Mutations in a minibinder against a DUF2087 domain-containing protein

The starting design is a 63-residue minibinder that lays two helices across a largely helical surface of its target, a DUF2087 domain-containing protein from an Anaerolineales bacterium. All structures and binding outcomes here are predictions, with no experimental measurements behind them.

Target sequence: MEGFQTDALMHFFRAAGQPERLKILGLTANRPYTAVELAQLLDMRETAVTHHLRRLKEAGLITEAIVAGNVQYELRRTYLDDLNAVVVDGQEIEDFETRTLHKYLKEDQHGKRLKRIPMDHEERGVILRWLADDFEAGKQYSEAAVNMMITRRFHKQETLRRYLLDAHLLKRTGGIYWRPLPEEGGQDATGTI

Starting design: MEDEDEEEEDLREVRRFYRLIRRFIREYKGNPDAQNFFRTFYNIVERFIRYLDEKRDRRRDDQ

This is the structural model for those sequences.
Amino acid sequence: MEGFQTDALMHFFRAAGQPERLKILGLTANRPYTAVELAQLLDMRETAVTHHLRRLKEAGLITEAIVAGNVQYELRRTYLDDLNAVVVDGQEIEDFETRTLHKYLKEDQHGKRLKRIPMDHEERGVILRWLADDFEAGKQYSEAAVNMMITRRFHKQETLRRYLLDAHLLKRTGGIYWRPLPEEGGQDATGTI
Amino acid sequence: MEDEDEEEEDLREVRRFYRLIRRFIREYKGNPDAQNFFRTFYNIVERFIRYLDEKRDRRRDDQ
Repeated sequence: MEGFQTDALMHFFRAAGQPERLKILGLTANRPYTAVELAQLLDMRETAVTHHLRRLKEAGLITEAIVAGNVQYELRRTYLDDLNAVVVDGQEIEDFETRTLHKYLKEDQHGKRLKRIPMDHEERGVILRWLADDFEAGKQYSEAAVNMMITRRFHKQETLRRYLLDAHLLKRTGGIYWRPLPEEGGQDATGTI
Repeated sequence: MEDEDEEEEDLREVRRFYRLIRRFIREYKGNPDAQNFFRTFYNIVERFIRYLDEKRDRRRDDQ
């Protein structure tokens, strides 16, 4: 859920980042209003207000309710709660992998380099996956080529090569190394967007 | 799209929102309901801008 709150904040800012929509949000945050009331308060045509209300509703920022037989619009309170949670905590937006990469990598004129091998097993897994990304999936490498590629990132190439094998991020047969292809049967509905 | 480009676009959008909020706090000085909303979001947006700036600075400092 942590990275989810950053997306919610940016979704809100993009949807509300127009003067008319922000004014509508400001009014509907305190109580519900009809489109006619909003048009009068904002000195806008009702059709223009209705257009902005539709866009805000499509973005999930306001809801419709029937109050005394009239359609009224109000701010969806869950977005206020989400915004407060992200601002108050401030640090929940950065996930474990990003924090680990910041902790163990440094950047110089030649790109990112590993500072040291993590002692923690989970942190080391992050670094090993980052290192494995240097290898093209399905391509074959000699041991010397693997060592040379790892040395570009850190000087203990034989140690890291063994870790990559132990983690099954590289495979080896008869002196030939390769990064296994991702599981092809792993397509799912979440990857279509 | 690279991470740096996306982060820059996000910061630009948040800063646009911040400028709108500041303008509306001034423009709606006589409307208590609008003032409550704009001041609440002013505080939230300012903290988020600081967060984004600090996140960008940490990436530079870790180099």

On the binder's first helix, D10 forms a salt bridge with target R14, while V14, F17, L20, I21, F24 and Y28 follow the target surface from M10 to K23. On the second, F37, F38, F41, I44, V45 and F48 cover hydrophobic target residues including F12, F13, L22, L25 and V87. Each design is compared with the parent sequence, meaning the best one so far.

If the binder is given Q63P, it will likely bind the target no differently. Neither glutamine nor proline keeps a lasting target contact at the binder's C-terminus, and Q63 stays.

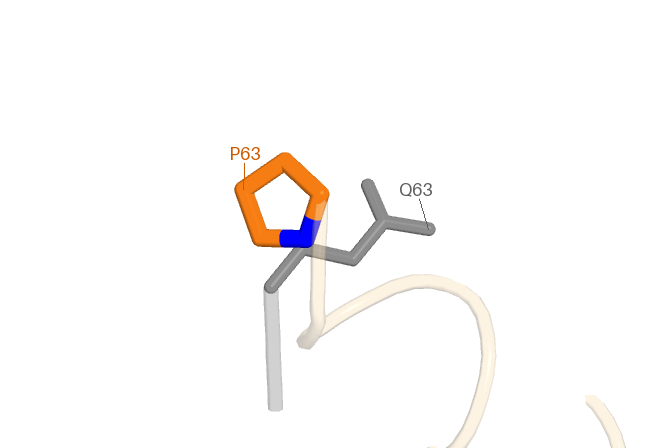
Q63P, with the old side chain gray and the new one orange; target residues, blue in close-ups, are too distant to appear here. Dashes in these pictures mark polar contacts in a single prediction; the text goes by what most predictions agree on, which may be fewer bonds.

Mutant R23G is predicted to preserve target binding. The arginine, on the first helix, only grazes target P19, and glycine makes no stable contact. The binder shifts and its D33 loses a backbone hydrogen bond to target N30, at no apparent cost. The parent sequence is unchanged.

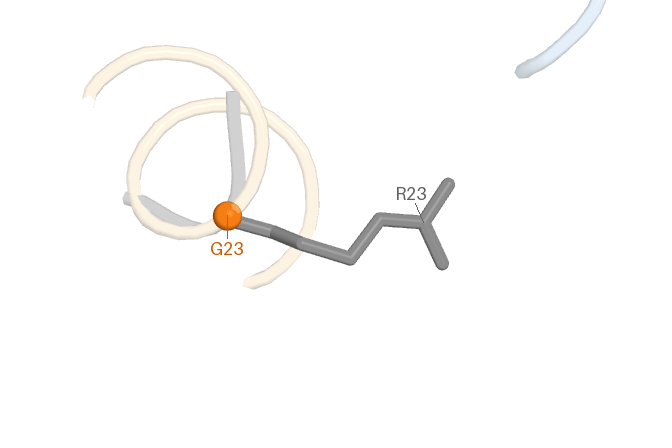
R23G, with no target residue near enough to draw.

For D62L, the binding outlook is likely neutral. Aspartate at the end of the second helix brushes target K106, whereas leucine finds no steady partner. The binder moves and its I44 reaches target N84, but the mutation is not kept.

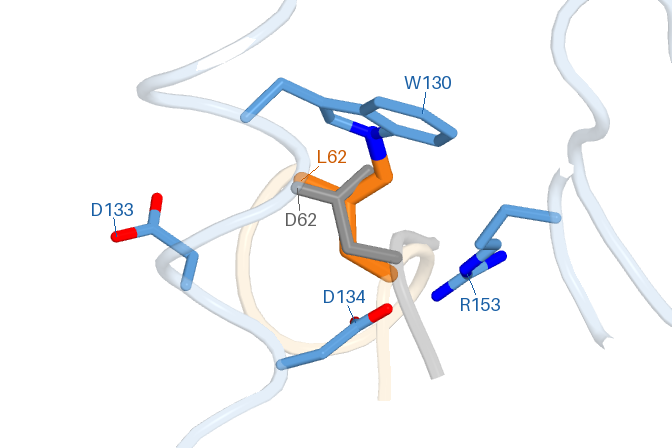
D62L, shown with target W130, D133, D134 and R153.

In terms of predicted binding, Y51F leaves the binder on par with the parent sequence. This second-helix tyrosine has no lasting contact, and without the hydroxyl the ring just reaches target T6. Binder A34 gains contact with target G26, while binder R47 leaves target V87. Y51 stays.

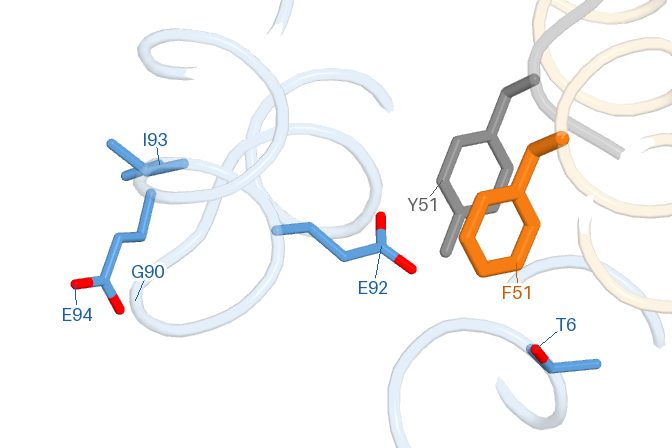
Y51F, shown with target T6, G90, E92, I93 and E94.

Given R58Y, the binder will likely bind about as well as before. Neither side chain engages the target from this spot late in the second helix, so the ring presumably has nothing to cover. The backbone hydrogen bond from binder D33 to target N30 is lost, and the mutation is set aside.

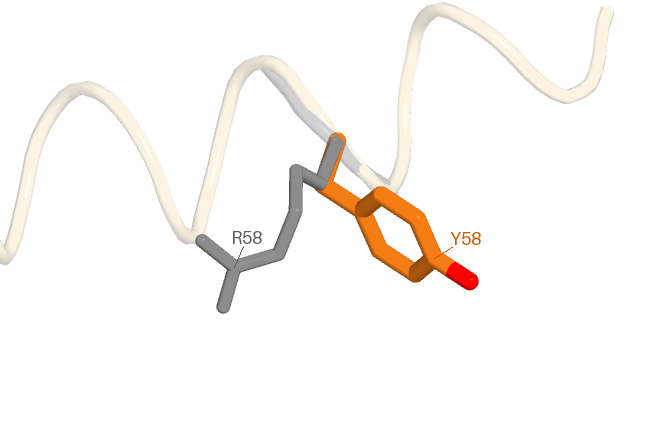
R58Y, with no target residue within drawing range.

Mutant F24M shows enhanced target binding in the prediction. Phenylalanine on the first helix lies against target P19, L22 and K23; methionine keeps L22 and K23 as the binder repositions. A shorter reach does not itself explain the gain, but a flexible hydrophobic chain may fit beside the leucine and the lysine's aliphatic stem more easily than a rigid ring. F24M enters the parent sequence.

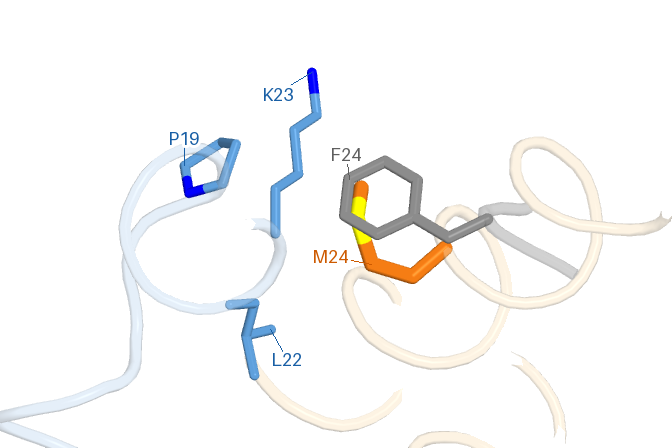
F24M beside target P19, L22 and K23.

The binding outlook for D10Y is likely neutral. On the first helix, tyrosine keeps the contact with target M10 and trades the R14 salt bridge for packing against T6. In the shifted pose, binder E13 gains packing against target R14 and binder F48 loses target M10. These changes may offset one another, and D10 is retained.

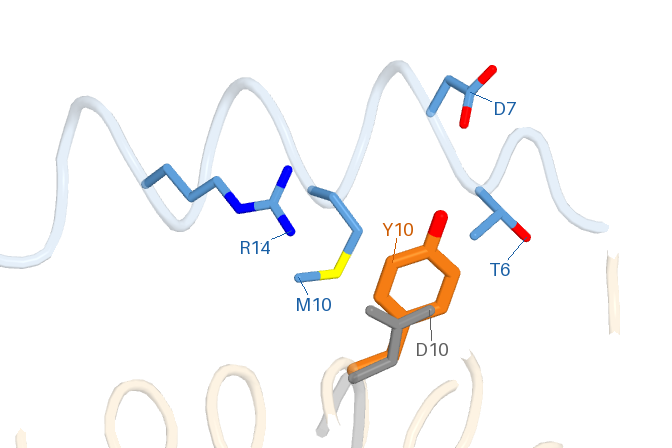
D10Y, shown with target T6, D7, M10 and R14.

In terms of binding the target, M24G is expected to make the binder far inferior to the parent sequence. Methionine rests on target L22 and K23, and glycine has no side chain to replace it. The variant cannot be placed reliably on the target, so its contacts are unknown. Lost packing and glycine's tendency to loosen helices are both plausible causes. M24 stays.

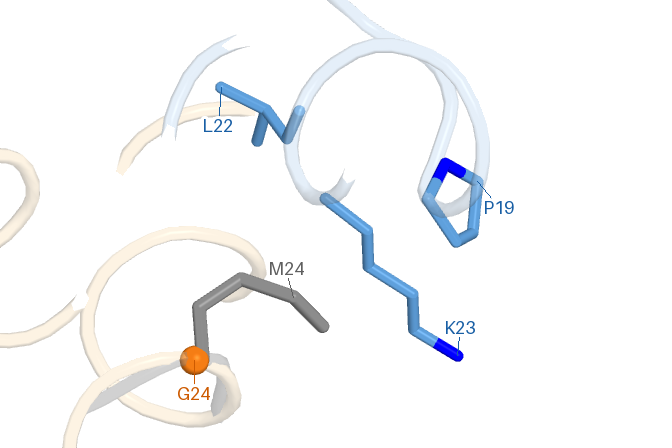
M24G overlaid on the earlier design's pose, with target P19, L22 and K23.

If the binder carries E13L, its binding will likely be unchanged. This first-helix glutamate touches target M10 and forms a salt bridge with R14, while leucine lies against target F13 and R14. Nonpolar contact seems to compensate for the charge pair without surpassing it, so E13 remains.

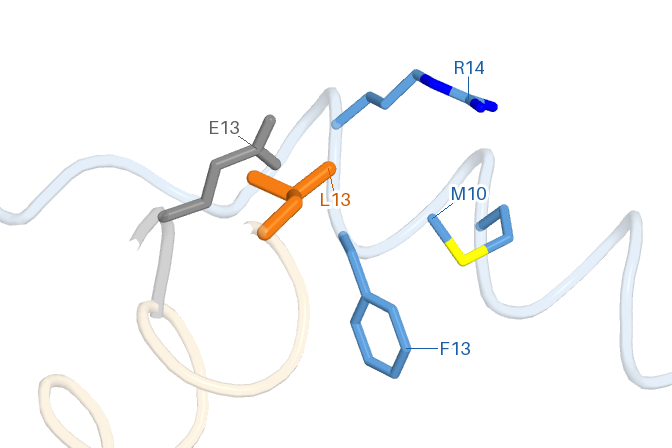
E13L beside target M10, F13 and R14.

Mutant Y28F has enhanced predicted binding. Near the end of the first helix, tyrosine contacts target K23; phenylalanine keeps that contact and adds target L27 as the pose adjusts. Removing the polar hydroxyl probably lets the ring settle against the leucine. Y28F joins F24M in the parent sequence.

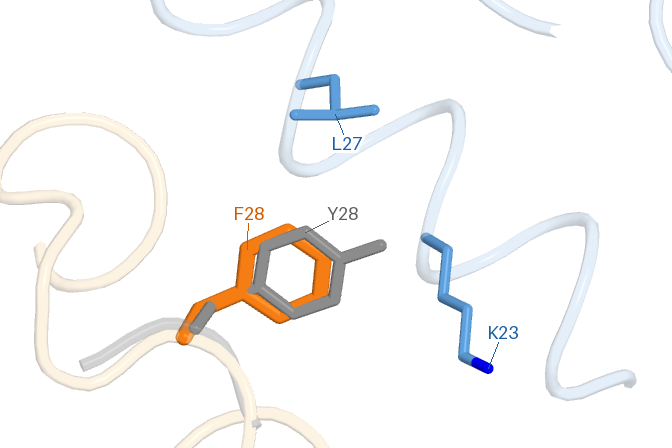
Y28F beside target K23 and L27.

For T40A, the binding outlook is likely positive, and by a large margin. Threonine on the second helix presses against target L80, whereas alanine only skims Y79, L80, L83 and I93. The binder resettles, bringing its F28 onto target G26 and its D33 onto target A29, and its G30 backbone forms a hydrogen bond with target E122. Binder E27 gives up a salt bridge to target K23, and binder F37 leaves target A29 and L80. A reasonable inference is that the branched threonine obstructs a better fit that the smaller, helix-friendly alanine allows. T40A is carried forward.

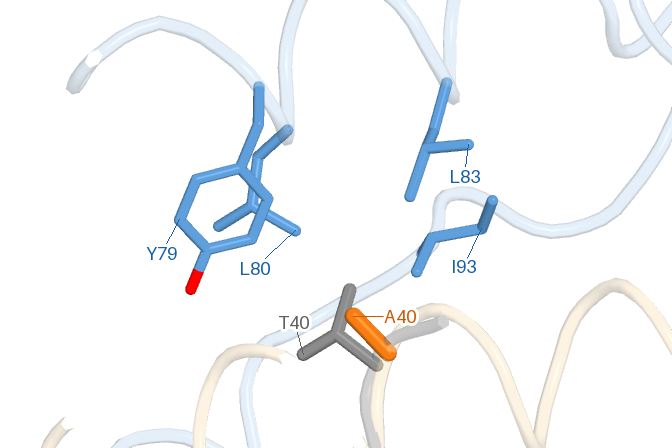
T40A, shown with target Y79, L80, L83 and I93.

As for binding the target, E27L is predicted to put the binder on par with the parent sequence. The first-helix glutamate now makes only glancing contact with target K23 and I193, and leucine packs against both. Binder R23 also ceases to sit close to the like-charged target K23. These contacts look favorable and do not explain the lack of gain. E27 stays.

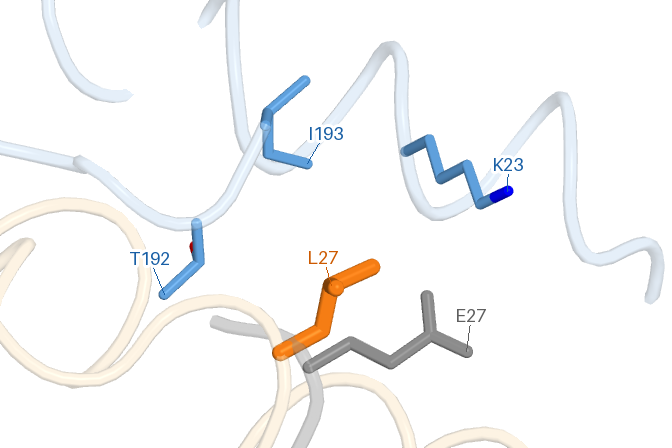
E27L beside target K23, T192 and I193.

With D33R, the binder will likely bind the target no differently. Early in the second helix, both residues lie against target A29 and N30, but arginine lacks the aspartate's hydrogen bond to N30. Binder N31 bonds to N30 instead, which may compensate. The mutation is not adopted.

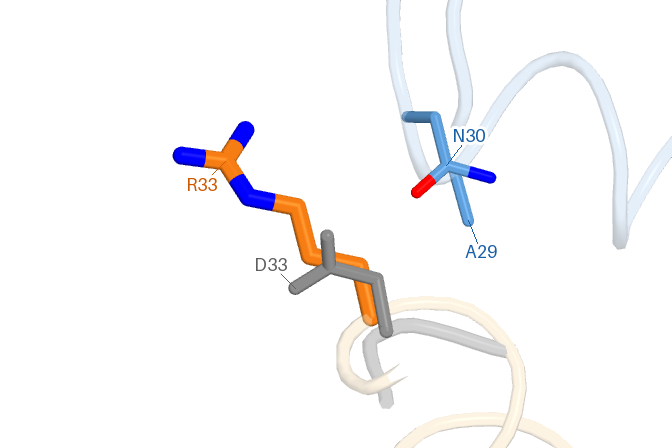
D33R beside target A29 and N30.

Mutant F17L preserves binding as modelled. Phenylalanine on the first helix spans target F13, A16, G17 and L22, while leucine keeps only F13 and L22. Binder F41 picks up target A16 and L22, perhaps covering for the smaller residue. Elsewhere, binder L20 leaves target G17, binder G30 loses its bond to target E122, and binder R23 is no longer close to target K23. F17 is retained.

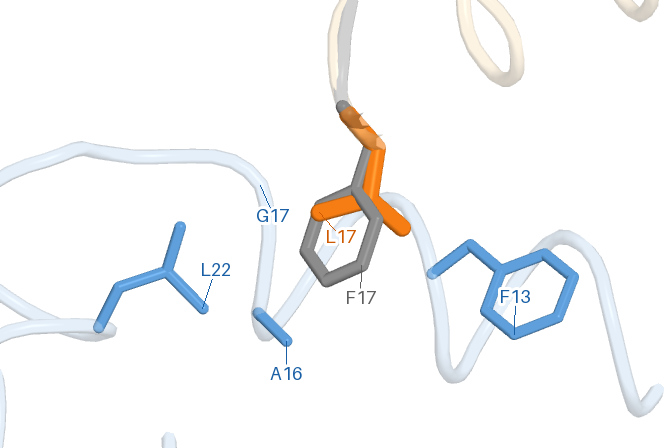
F17L, shown with target F13, A16, G17 and L22.

The binding outlook for A40V is likely strongly negative. Alanine's light contacts with target Y79, L80, L83 and I93 disappear, and valine makes no stable ones. The binder shifts and loses the contacts its F28, G30 and D33 gained with T40A. Its E27 regains the salt bridge to target K23, and its F17 and F37 reach target F12 and G26, respectively. Valine is branched like threonine but nonpolar, which suggests that bulk, more than polarity, is the problem here. A40 stays.

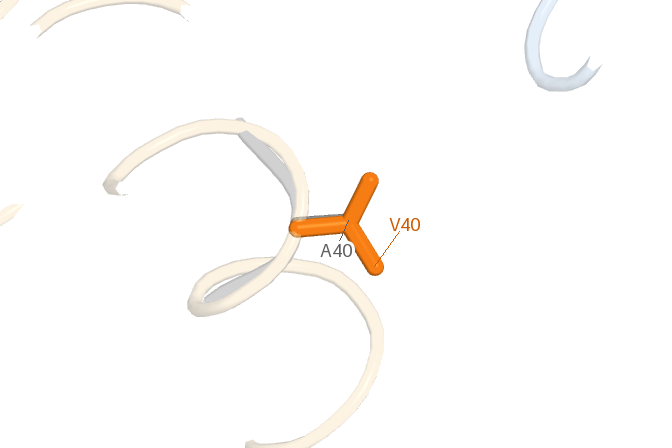
A40V, with no target residue close enough to show.

In terms of expected binding, R23Q leaves the binder level with the parent sequence. This first-helix arginine now rests on target P19, near the positive charge of target K23. Glutamine holds no target contact, so lost packing and relieved repulsion may cancel. As with glycine here, the change is not kept.

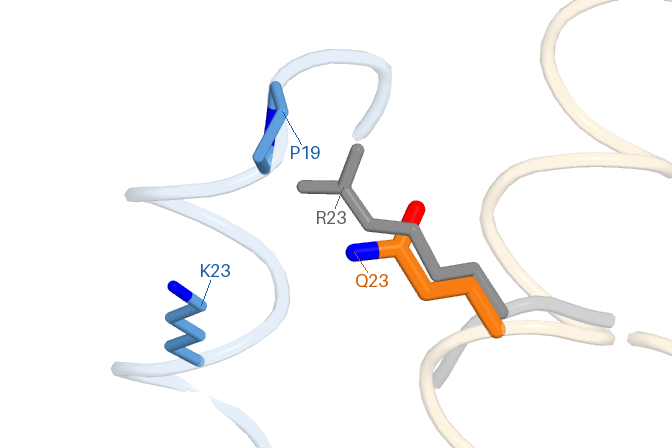
R23Q, shown with target P19 and K23.

If the binder is given Q35W, it will likely bind the target far worse. Glutamine, early in the second helix, lies against target E122, but tryptophan finds no lasting contact. The pose changes, breaking hydrogen bonds from binder G30, N36 and F37 to target E122, E97 and Y79, respectively. New packing of binder F37 on target L80 and binder R47 on target I93 apparently cannot compensate. The large indole probably does not fit the parent's arrangement, and Q35 stays.

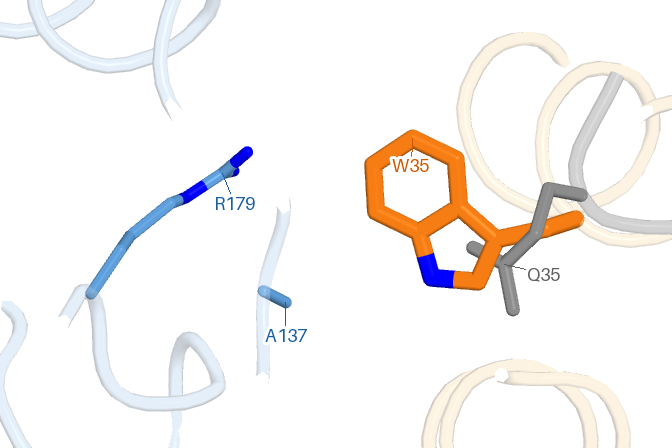
Q35W, shown with target A137 and R179.

The best design overall combines F24M, Y28F and T40A. It is predicted to bind far better than the starting design, with a confidently modelled interface.

Final design: MEDEDEEEEDLREVRRFYRLIRRMIREFKGNPDAQNFFRAFYNIVERFIRYLDEKRDRRRDDQ

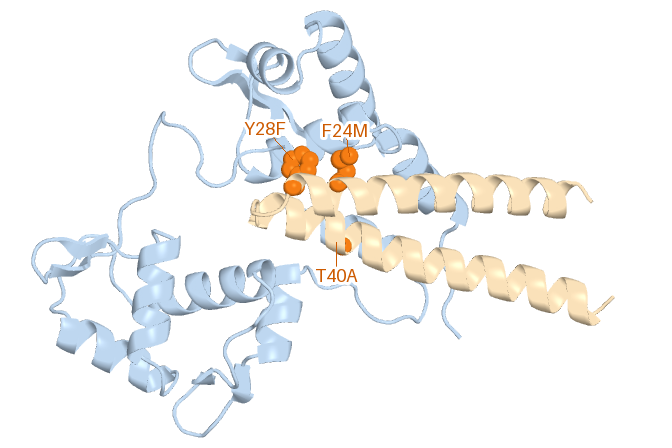
The final complex, with the target pale blue, the binder pale orange and the side chains of M24, F28 and A40 as orange spheres.

Against this target, the predictions favor a hydrophobic face spread over both helices. Binder V14, F17, L20, I21, F38, F41, V45 and F48 cover the patch around target M10, F13 and L22, while binder F37 and I44 extend toward target Y79, L83 and V87. Most of these are supported by modelled contacts alone; only F17 is varied, and it tolerates leucine. The clearest preferences on the binder are a flexible hydrophobic side chain at 24, a ring without a hydroxyl at 28 and a small residue such as alanine at 40.

Around that face, the predictions favor keeping binder Q35 and the neighboring hydrogen bonds of G30, N36 and F37, although the G30 bond can be lost without evident cost. The tested replacements at binder positions 10, 13, 23, 27, 33 and 51 and near the C-terminus make little difference. The changes to avoid, each predicted to weaken binding greatly, are glycine at 24, a branched side chain such as valine at 40 and bulky tryptophan at 35.